Interviewer: The target is an archaeal ASCH domain-containing protein: MERINFDSEFVERIINGEKITTVRRGIKSYPVGRIVELTANGERFALAKVKKVVVKRVRELTDEDAIRDGFKSREELISALKRIYGDIRDDEFVTVVHFEVVK

The starting design is a 73-residue minibinder: EIDFFFDESLGEPVMYFYRLVVKERDEEGNIVFTDETLMAILKRLLKRAKKKGDKKLVKKVRKQIKVLKKKMQ

Co-folded model of the target and the binder:
């Protein structure tokens, strides 16, 4: 079973339904329609179905993307991406994975 | 964490073809990405690279097709 790992700070938001996407640097393939394990610190905390995968540039991220990702605004999302990935640029591709927690 | 290994130099050519050929959009106008569509795009890019005689690109794209096929199982 494939796994998607998260920083521990995001676990509560995912379980509470506040975070229903994850934004990953680059172009990445995820198994649309299949169940994956959600992990933090190597431990599964939930199962989720991958609903949809969107690839777009950082500059194309919206407030709606940010809200689905558990942030209040595009600016908060971009700040988090820079904290996680460093010098992520506006013209870089990111992969937005939409998921639905099953358990 | 599951990461598909993807040759970053292929990103721009792949997304160029993706935007040209893929009609599927979500209600916000985003291009929806699937492994099946990515495979089709890689095969198109391979044909173009062969026609141009770009042996370096052919090798890269073939490698990515193999990796994606393995992942799609």
């Amino acid at each position: 079973m494939e796994r998607i790992n998260f920083d521990s700070e995001f676990v509560e938001r995912i379980i509470n339904g506040e975070k229903i996407t994850t934004v990953r640097r680059g172009i990445k393939s995820y198994p649309v329609g299949r169940i994956v394990e959600l992990t933090a610190n190597g431990e599964r905390f939930a199962l989720a179905k991958v609903k949809k995968v969107v690839v777009k540039r950082v500059r194309e991220l919206t407030d709606e993307d940010a809200i689905r990702d558990g942030f209040k605004s595009r600016e908060e999302l971009i700040s988090a991406l820079k904290r996680i990935y460093g010098d992520i640029r506006d013209d870089e591709f990111v992969t937005v994975v939409h998921f639905e927690v099953v358990k | 964490e599951i990461d598909f290994f993807f040759d970053e130099s292929l990103g721009e050519p792949v997304m160029y073809f993706y935007r040209l050929v893929v009609k599927e959009r979500d209600e916000e106008g985003n291009i929806v990405f699937t492994d099946e569509t990515l495979m089709a795009i890689l095969k198109r890019l391979l044909k173009r690279a062969k026609k141009k005689g770009d042996k370096k690109l052919v090798k890269k794209v073939r490698k990515q097709i193999k990796v994606l096929k393995k992942k799609m199982q």

How does it sit?

Designer: All structures and outcomes here are computed predictions, not measurements. The binder's F33 pairs backbone to backbone with the target's strand at V53, and joins binder M15 against target I27 and V55. Around them, binder E12, D26 and E28 form salt bridges with target R57, K52 and R68, respectively. This design is our initial template, the best so far, on which substitutions are made.

Interviewer: Take E to D at position 8, in the binder's first helix, with no steady target contact. Does it undermine the template's predicted binding?

Designer: No, it keeps pace. D8 makes no steady contact either, so length probably matters little here. The template stays.

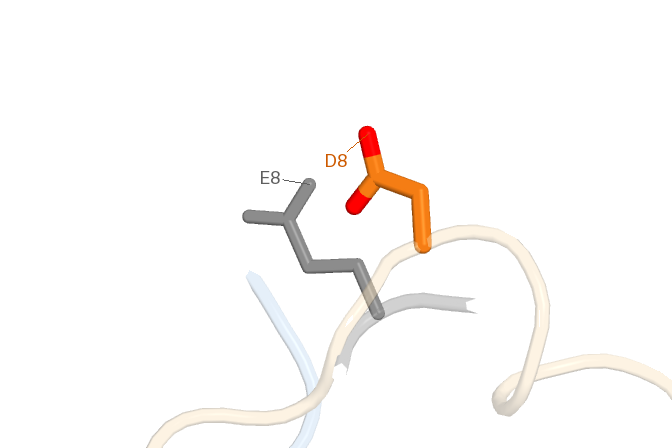
E to D at position 8, with no target residue near enough to draw; close-ups show old side chains gray, new ones orange and target residues blue. Here and below, any dashes link polar atoms that lie close in one sampled model; the text follows the consensus of the predictions, so the two can differ.

Interviewer: Loop residue N30 rests on target V54 and hydrogen-bonds to K56. Is N to Q at position 30 a gain or a loss?

Designer: Seemingly a loss, with no reliable pose predicted. The longer amide may fit this spot less well.

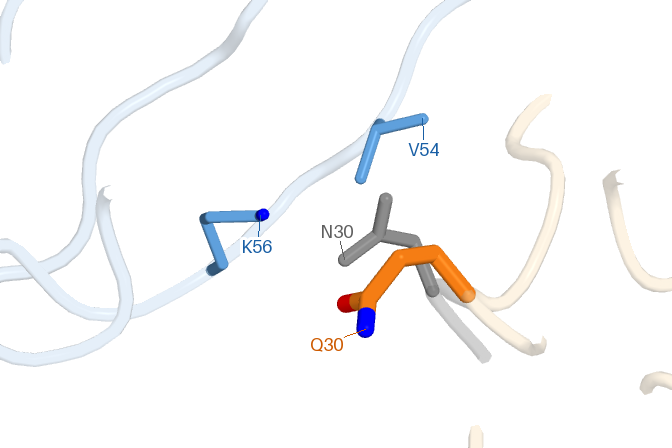
N to Q at position 30, beside target V54 and K56.

Interviewer: D to F at position 26 replaces the loop's salt bridge partner for target K52. Is predicted binding worse?

Designer: Yes, it is worse, and the placement becomes uncertain. A neutral ring cannot pair with lysine's charge, which probably explains it.

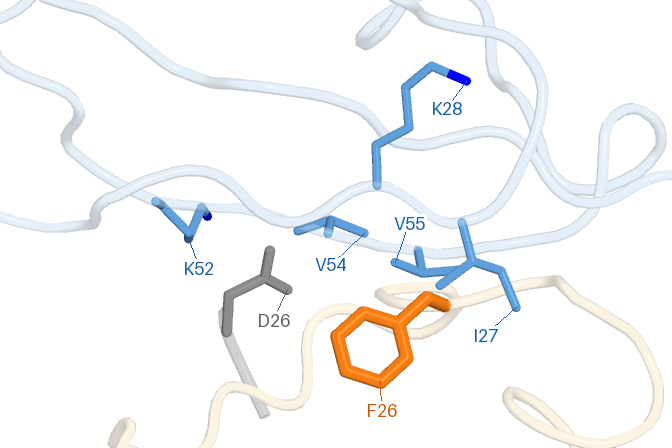
D to F at position 26, overlaid on the earlier pose, with target I27, K28, K52, V54 and V55.

Interviewer: In the second helix, D35 hydrogen-bonds to target S29. Does D to N at position 35 undermine the modelled binding?

Designer: No, it builds on it, and this becomes the template. N35 only grazes target S29, Y30 and P31, so contacts don't explain the gain. A neutral group may be easier to shield from water.

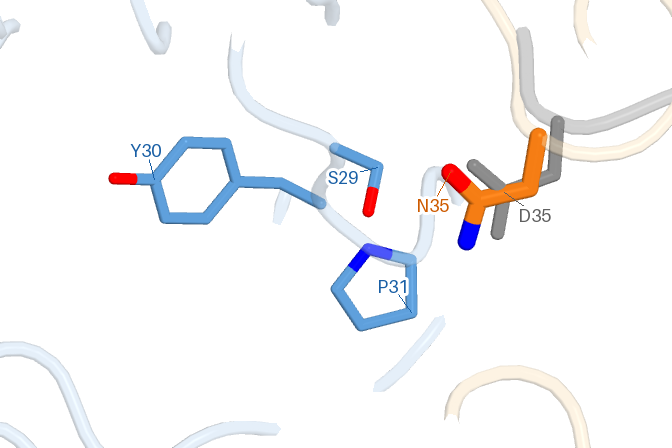
D to N at position 35, near target S29, Y30 and P31.

Interviewer: Loop residue I31 brushes target V53, V54 and V55. How does I to P at position 31 fare?

Designer: It is a predicted loss. P31 still brushes target V53 and V54, but binder V32 leaves target K52, and new salt bridges from binder D3 and E27 don't compensate. Proline's rigid backbone may suit this strand-side loop poorly.

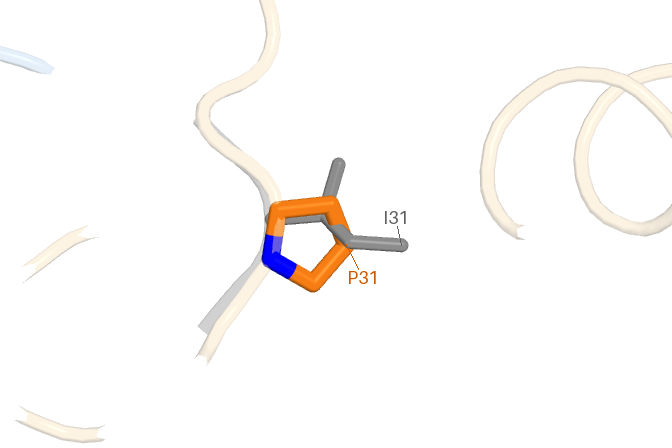
I to P at position 31, with no target residue close enough to show.

Interviewer: M15, in the first helix, lies against target I27, V55 and F93. Is M to V at position 15 worse?

Designer: Yes, far worse in the prediction, with no dependable pose. Valine is probably too short to span that hydrophobic patch.

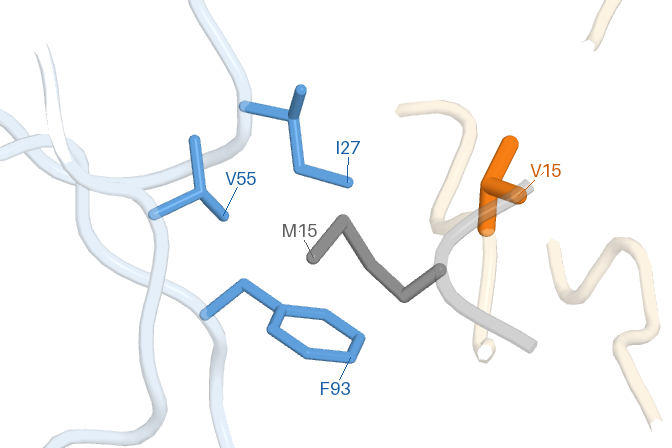
M to V at position 15, overlaid on the earlier pose, with target I27, V55 and F93.

Interviewer: K71, in the third helix, forms a salt bridge with target E2, and touches S29 and hydrogen-bonds to its backbone. Does K to Q at position 71 undermine that?

Designer: Yes, predicted binding suffers. Q71 keeps those S29 contacts and adds a hydrogen bond, while binder D3 pairs with target K28. The bridge to E2 is gone, though, suggesting the positive charge matters.

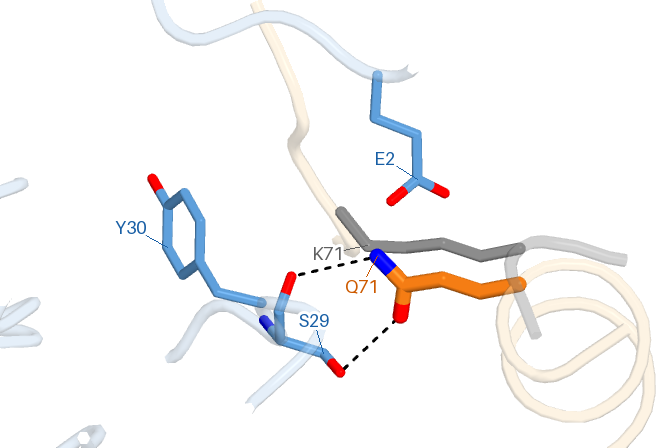
K to Q at position 71, with target E2, S29 and Y30.

Interviewer: Now E to T at position 1, E to D at position 12 and F to L at position 33, together. In the template, E1 bridges to target R3, E12 bridges to R57 and touches F93, and F33 contacts I27, V53 and V55. Gain or loss?

Designer: A large predicted loss, leaving no trustworthy pose. Shorter side chains may fall short of their partners, but no single substitution can be blamed.

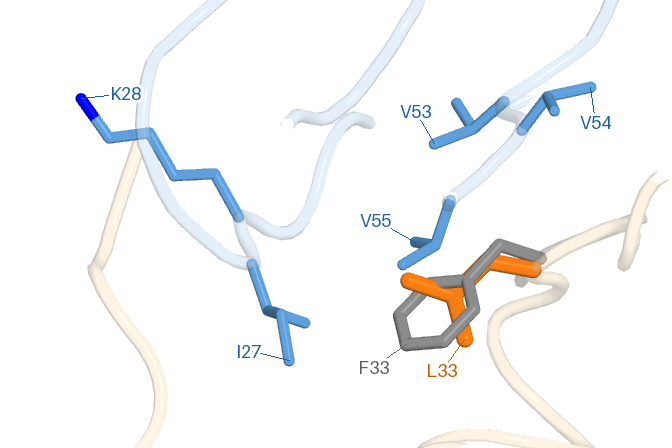
F to L at position 33, with target I27, K28, V53, V54 and V55.

Interviewer: Is F to M at position 33 alone, at that same loop site, worse than the template?

Designer: No, it is predicted to be equivalent, so F33 stays. M33 keeps the backbone bond to target V53 and the packing on V55, while binder I31 gains a backbone bond to V55. That may offset the reduced side-chain contact, and a ring seems dispensable.

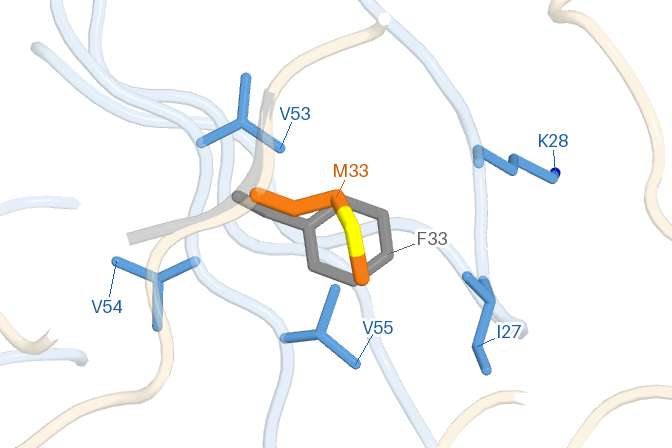
F to M at position 33, with target I27, K28, V53, V54 and V55.

Interviewer: E to A at position 1 removes the acid paired with target R3. Does that undermine predicted binding?

Designer: No, it keeps pace, and the template is unchanged. A1 hardly reaches R3, so this terminal salt bridge seems to contribute little.

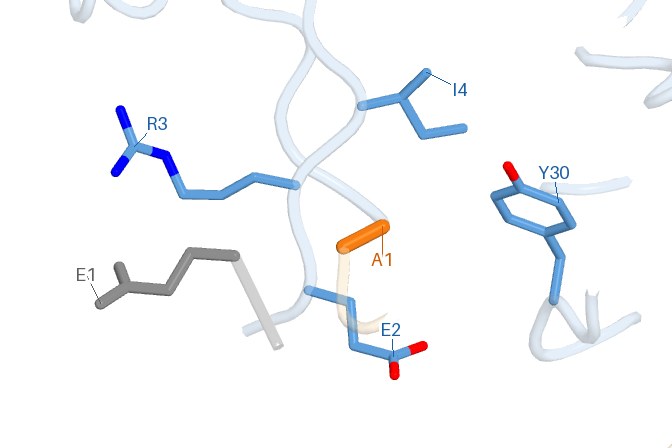
E to A at position 1, the old binder overlaid on the new pose, with target E2, R3, I4 and Y30.

Interviewer: L38, in the second helix, just grazes target S29. Is L to I at position 38 a gain or a loss?

Designer: A loss, by the prediction. I38 sits closer against S29, and binder F5 and F6 gain contacts, but binder F33 loses target I27. Leucine's shape may help support the binder's own packing.

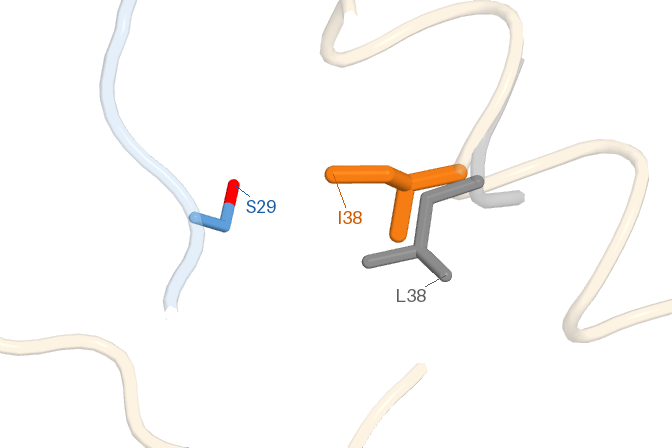
L to I at position 38, beside target S29.

Interviewer: And is L to K at position 38, replacing the same leucine, worse?

Designer: Yes, it is predicted to be far worse, and no convincing pose emerges. If the site needs a well-fitted hydrophobic residue, a charge would disturb it more than isoleucine does.

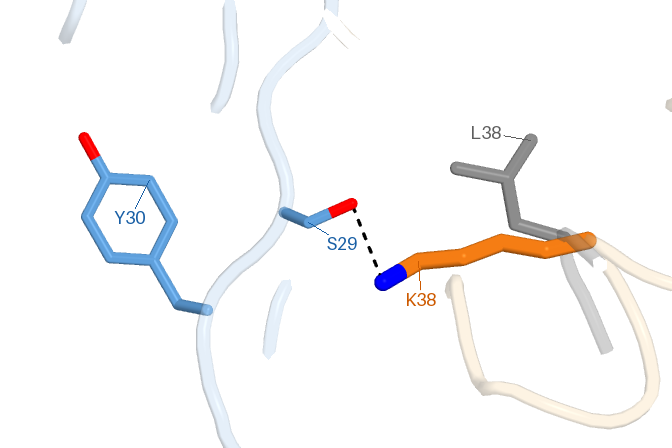
L to K at position 38, near target S29 and Y30.

Interviewer: Back to N30, against target V54 and K56. Does N to Y at position 30 undermine the template?

Designer: Yes, severely in the prediction, which cannot place the binder with confidence. Like glutamine, tyrosine carries a polar group farther out, perhaps where it is poorly accommodated.

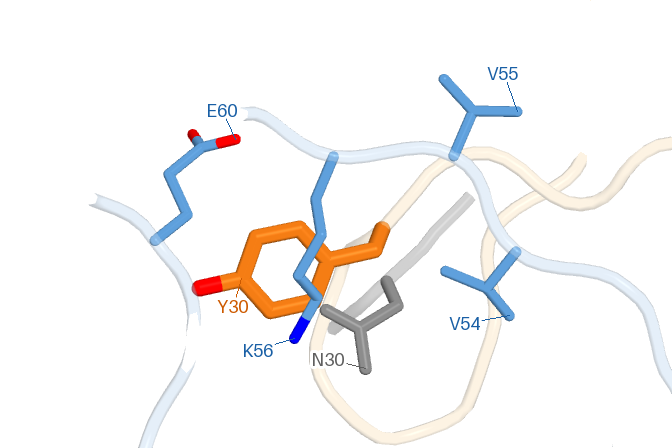
N to Y at position 30, with target V54, V55, K56 and E60.

Interviewer: Consider F to M at position 6, G to Q at position 11 and N to F at position 30. Loop residue F6 touches target I27, helical G11 skims I27 and F93, and N30 is as before. Gain or loss?

Designer: A large predicted gain, and the new template. M6 keeps touching target I27 and adds a backbone bond to it, Q11 packs against I27 and F93, and F30 lies across V54, K56 and E60. Binder F5 also reaches target G26 and K28, and binder D3 pairs with K28. Broader packing probably helps, and F30 lacks tyrosine's hydroxyl, but the credit cannot be divided.

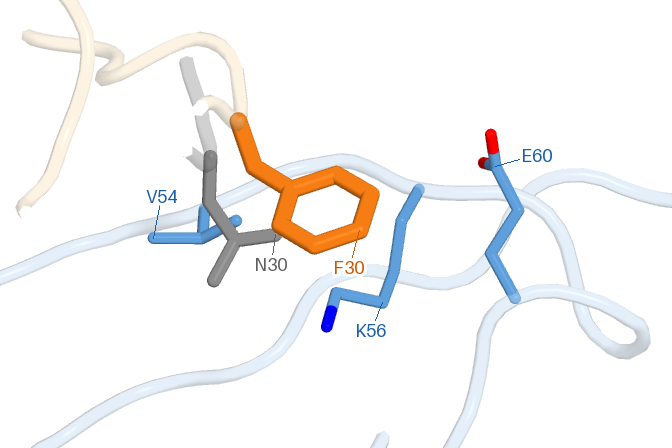
N to F at position 30, with target V54, K56 and E60.

Interviewer: M15 still covers target I27, V55 and F93. Is M to A at position 15 worse?

Designer: Yes, predicted binding is far worse. A15 touches only F93. Binder Q11 gains target G26, but binder F5 loses it and the D3 bridge breaks. As with valine, lost reach is the likely cause.

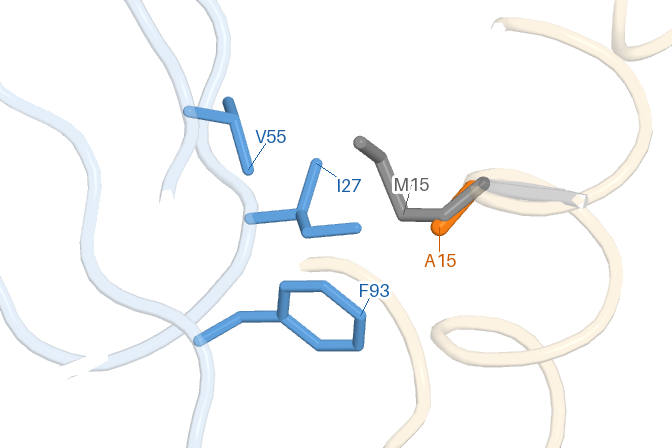
M to A at position 15, with target I27, V55 and F93.

Interviewer: Take Q to Y at position 11, E to Q at position 12 and L to G at position 68. Q11 touches target I27 and F93, E12 pairs with R57 and touches F93, and L68, in the third helix, grazes S29. Do these undermine the template?

Designer: Yes, greatly, as modelled. Y11 adds contact with target G26 and a hydrogen bond to I27's backbone, but Q12 loses the salt bridge and G68 has no steady contact. Binder M6's backbone bond goes too, with some packing by F4 and F5. The missing charge or a glycine-loosened helix could be responsible; this design cannot separate them.

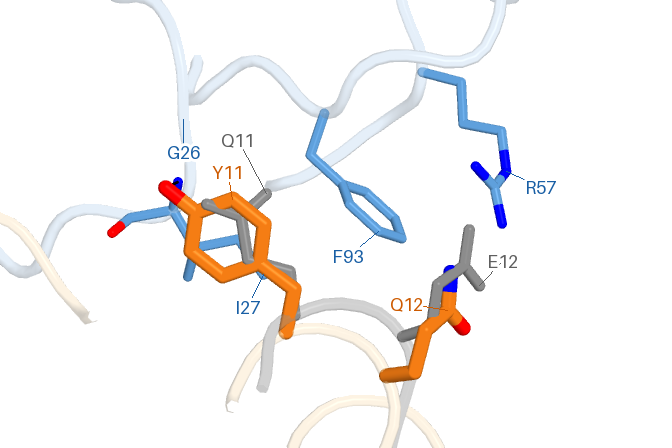
Q to Y at position 11 and E to Q at position 12, with target G26, I27, R57 and F93.

Interviewer: E1 now rests on target R3 and hydrogen-bonds to its backbone. Is E to Q at position 1 a gain or a loss?

Designer: A predicted gain, so it is carried forward. Q1 keeps both contacts and also touches target E2, although binder D3 loses its bridge to K28. A neutral amide probably sits more comfortably beside acidic E2.

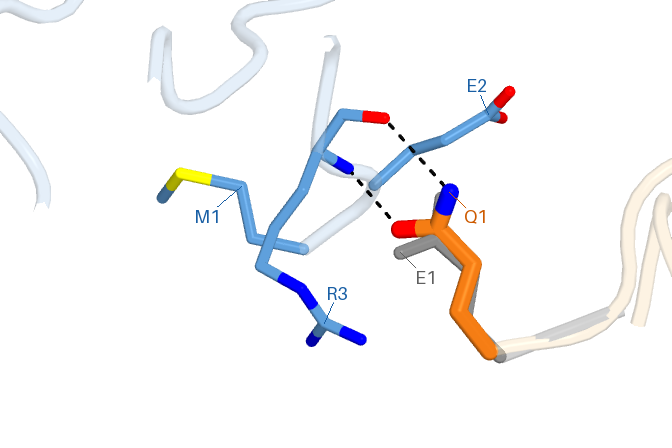
E to Q at position 1, with target M1, E2 and R3.

Interviewer: Which design is best overall?

Designer: That one, carrying Q1, M6, Q11, F30 and N35. It has a confidently modelled interface and is predicted to bind far better than the start: QIDFFMDESLQEPVMYFYRLVVKERDEEGFIVFTNETLMAILKRLLKRAKKKGDKKLVKKVRKQIKVLKKKMQ

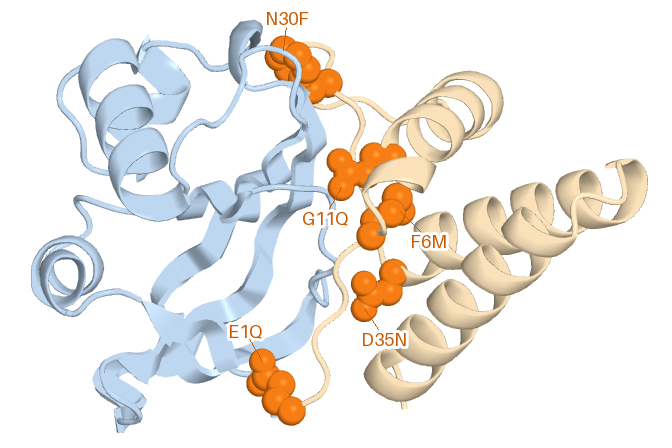
The final complex, target pale blue and binder pale orange, with side chains that differ from the start as orange spheres.

Interviewer: What does this target want from a binder?

Designer: The predictions favor covering target I27, V55 and F93, with a long hydrophobic side chain at binder position 15 and F or M at 33, whose backbone pairs with target V53. They favor M6, Q11 and F30 as a set, and neutral amides at 1 and 35. Around that, they favor an acid at 26 for target K52, a lysine at 71 for target E2 and, less certainly, glutamate at 12 for target R57. They disfavor shortening position 15, proline at 31, glutamine or tyrosine at 30, and isoleucine or lysine in place of L38.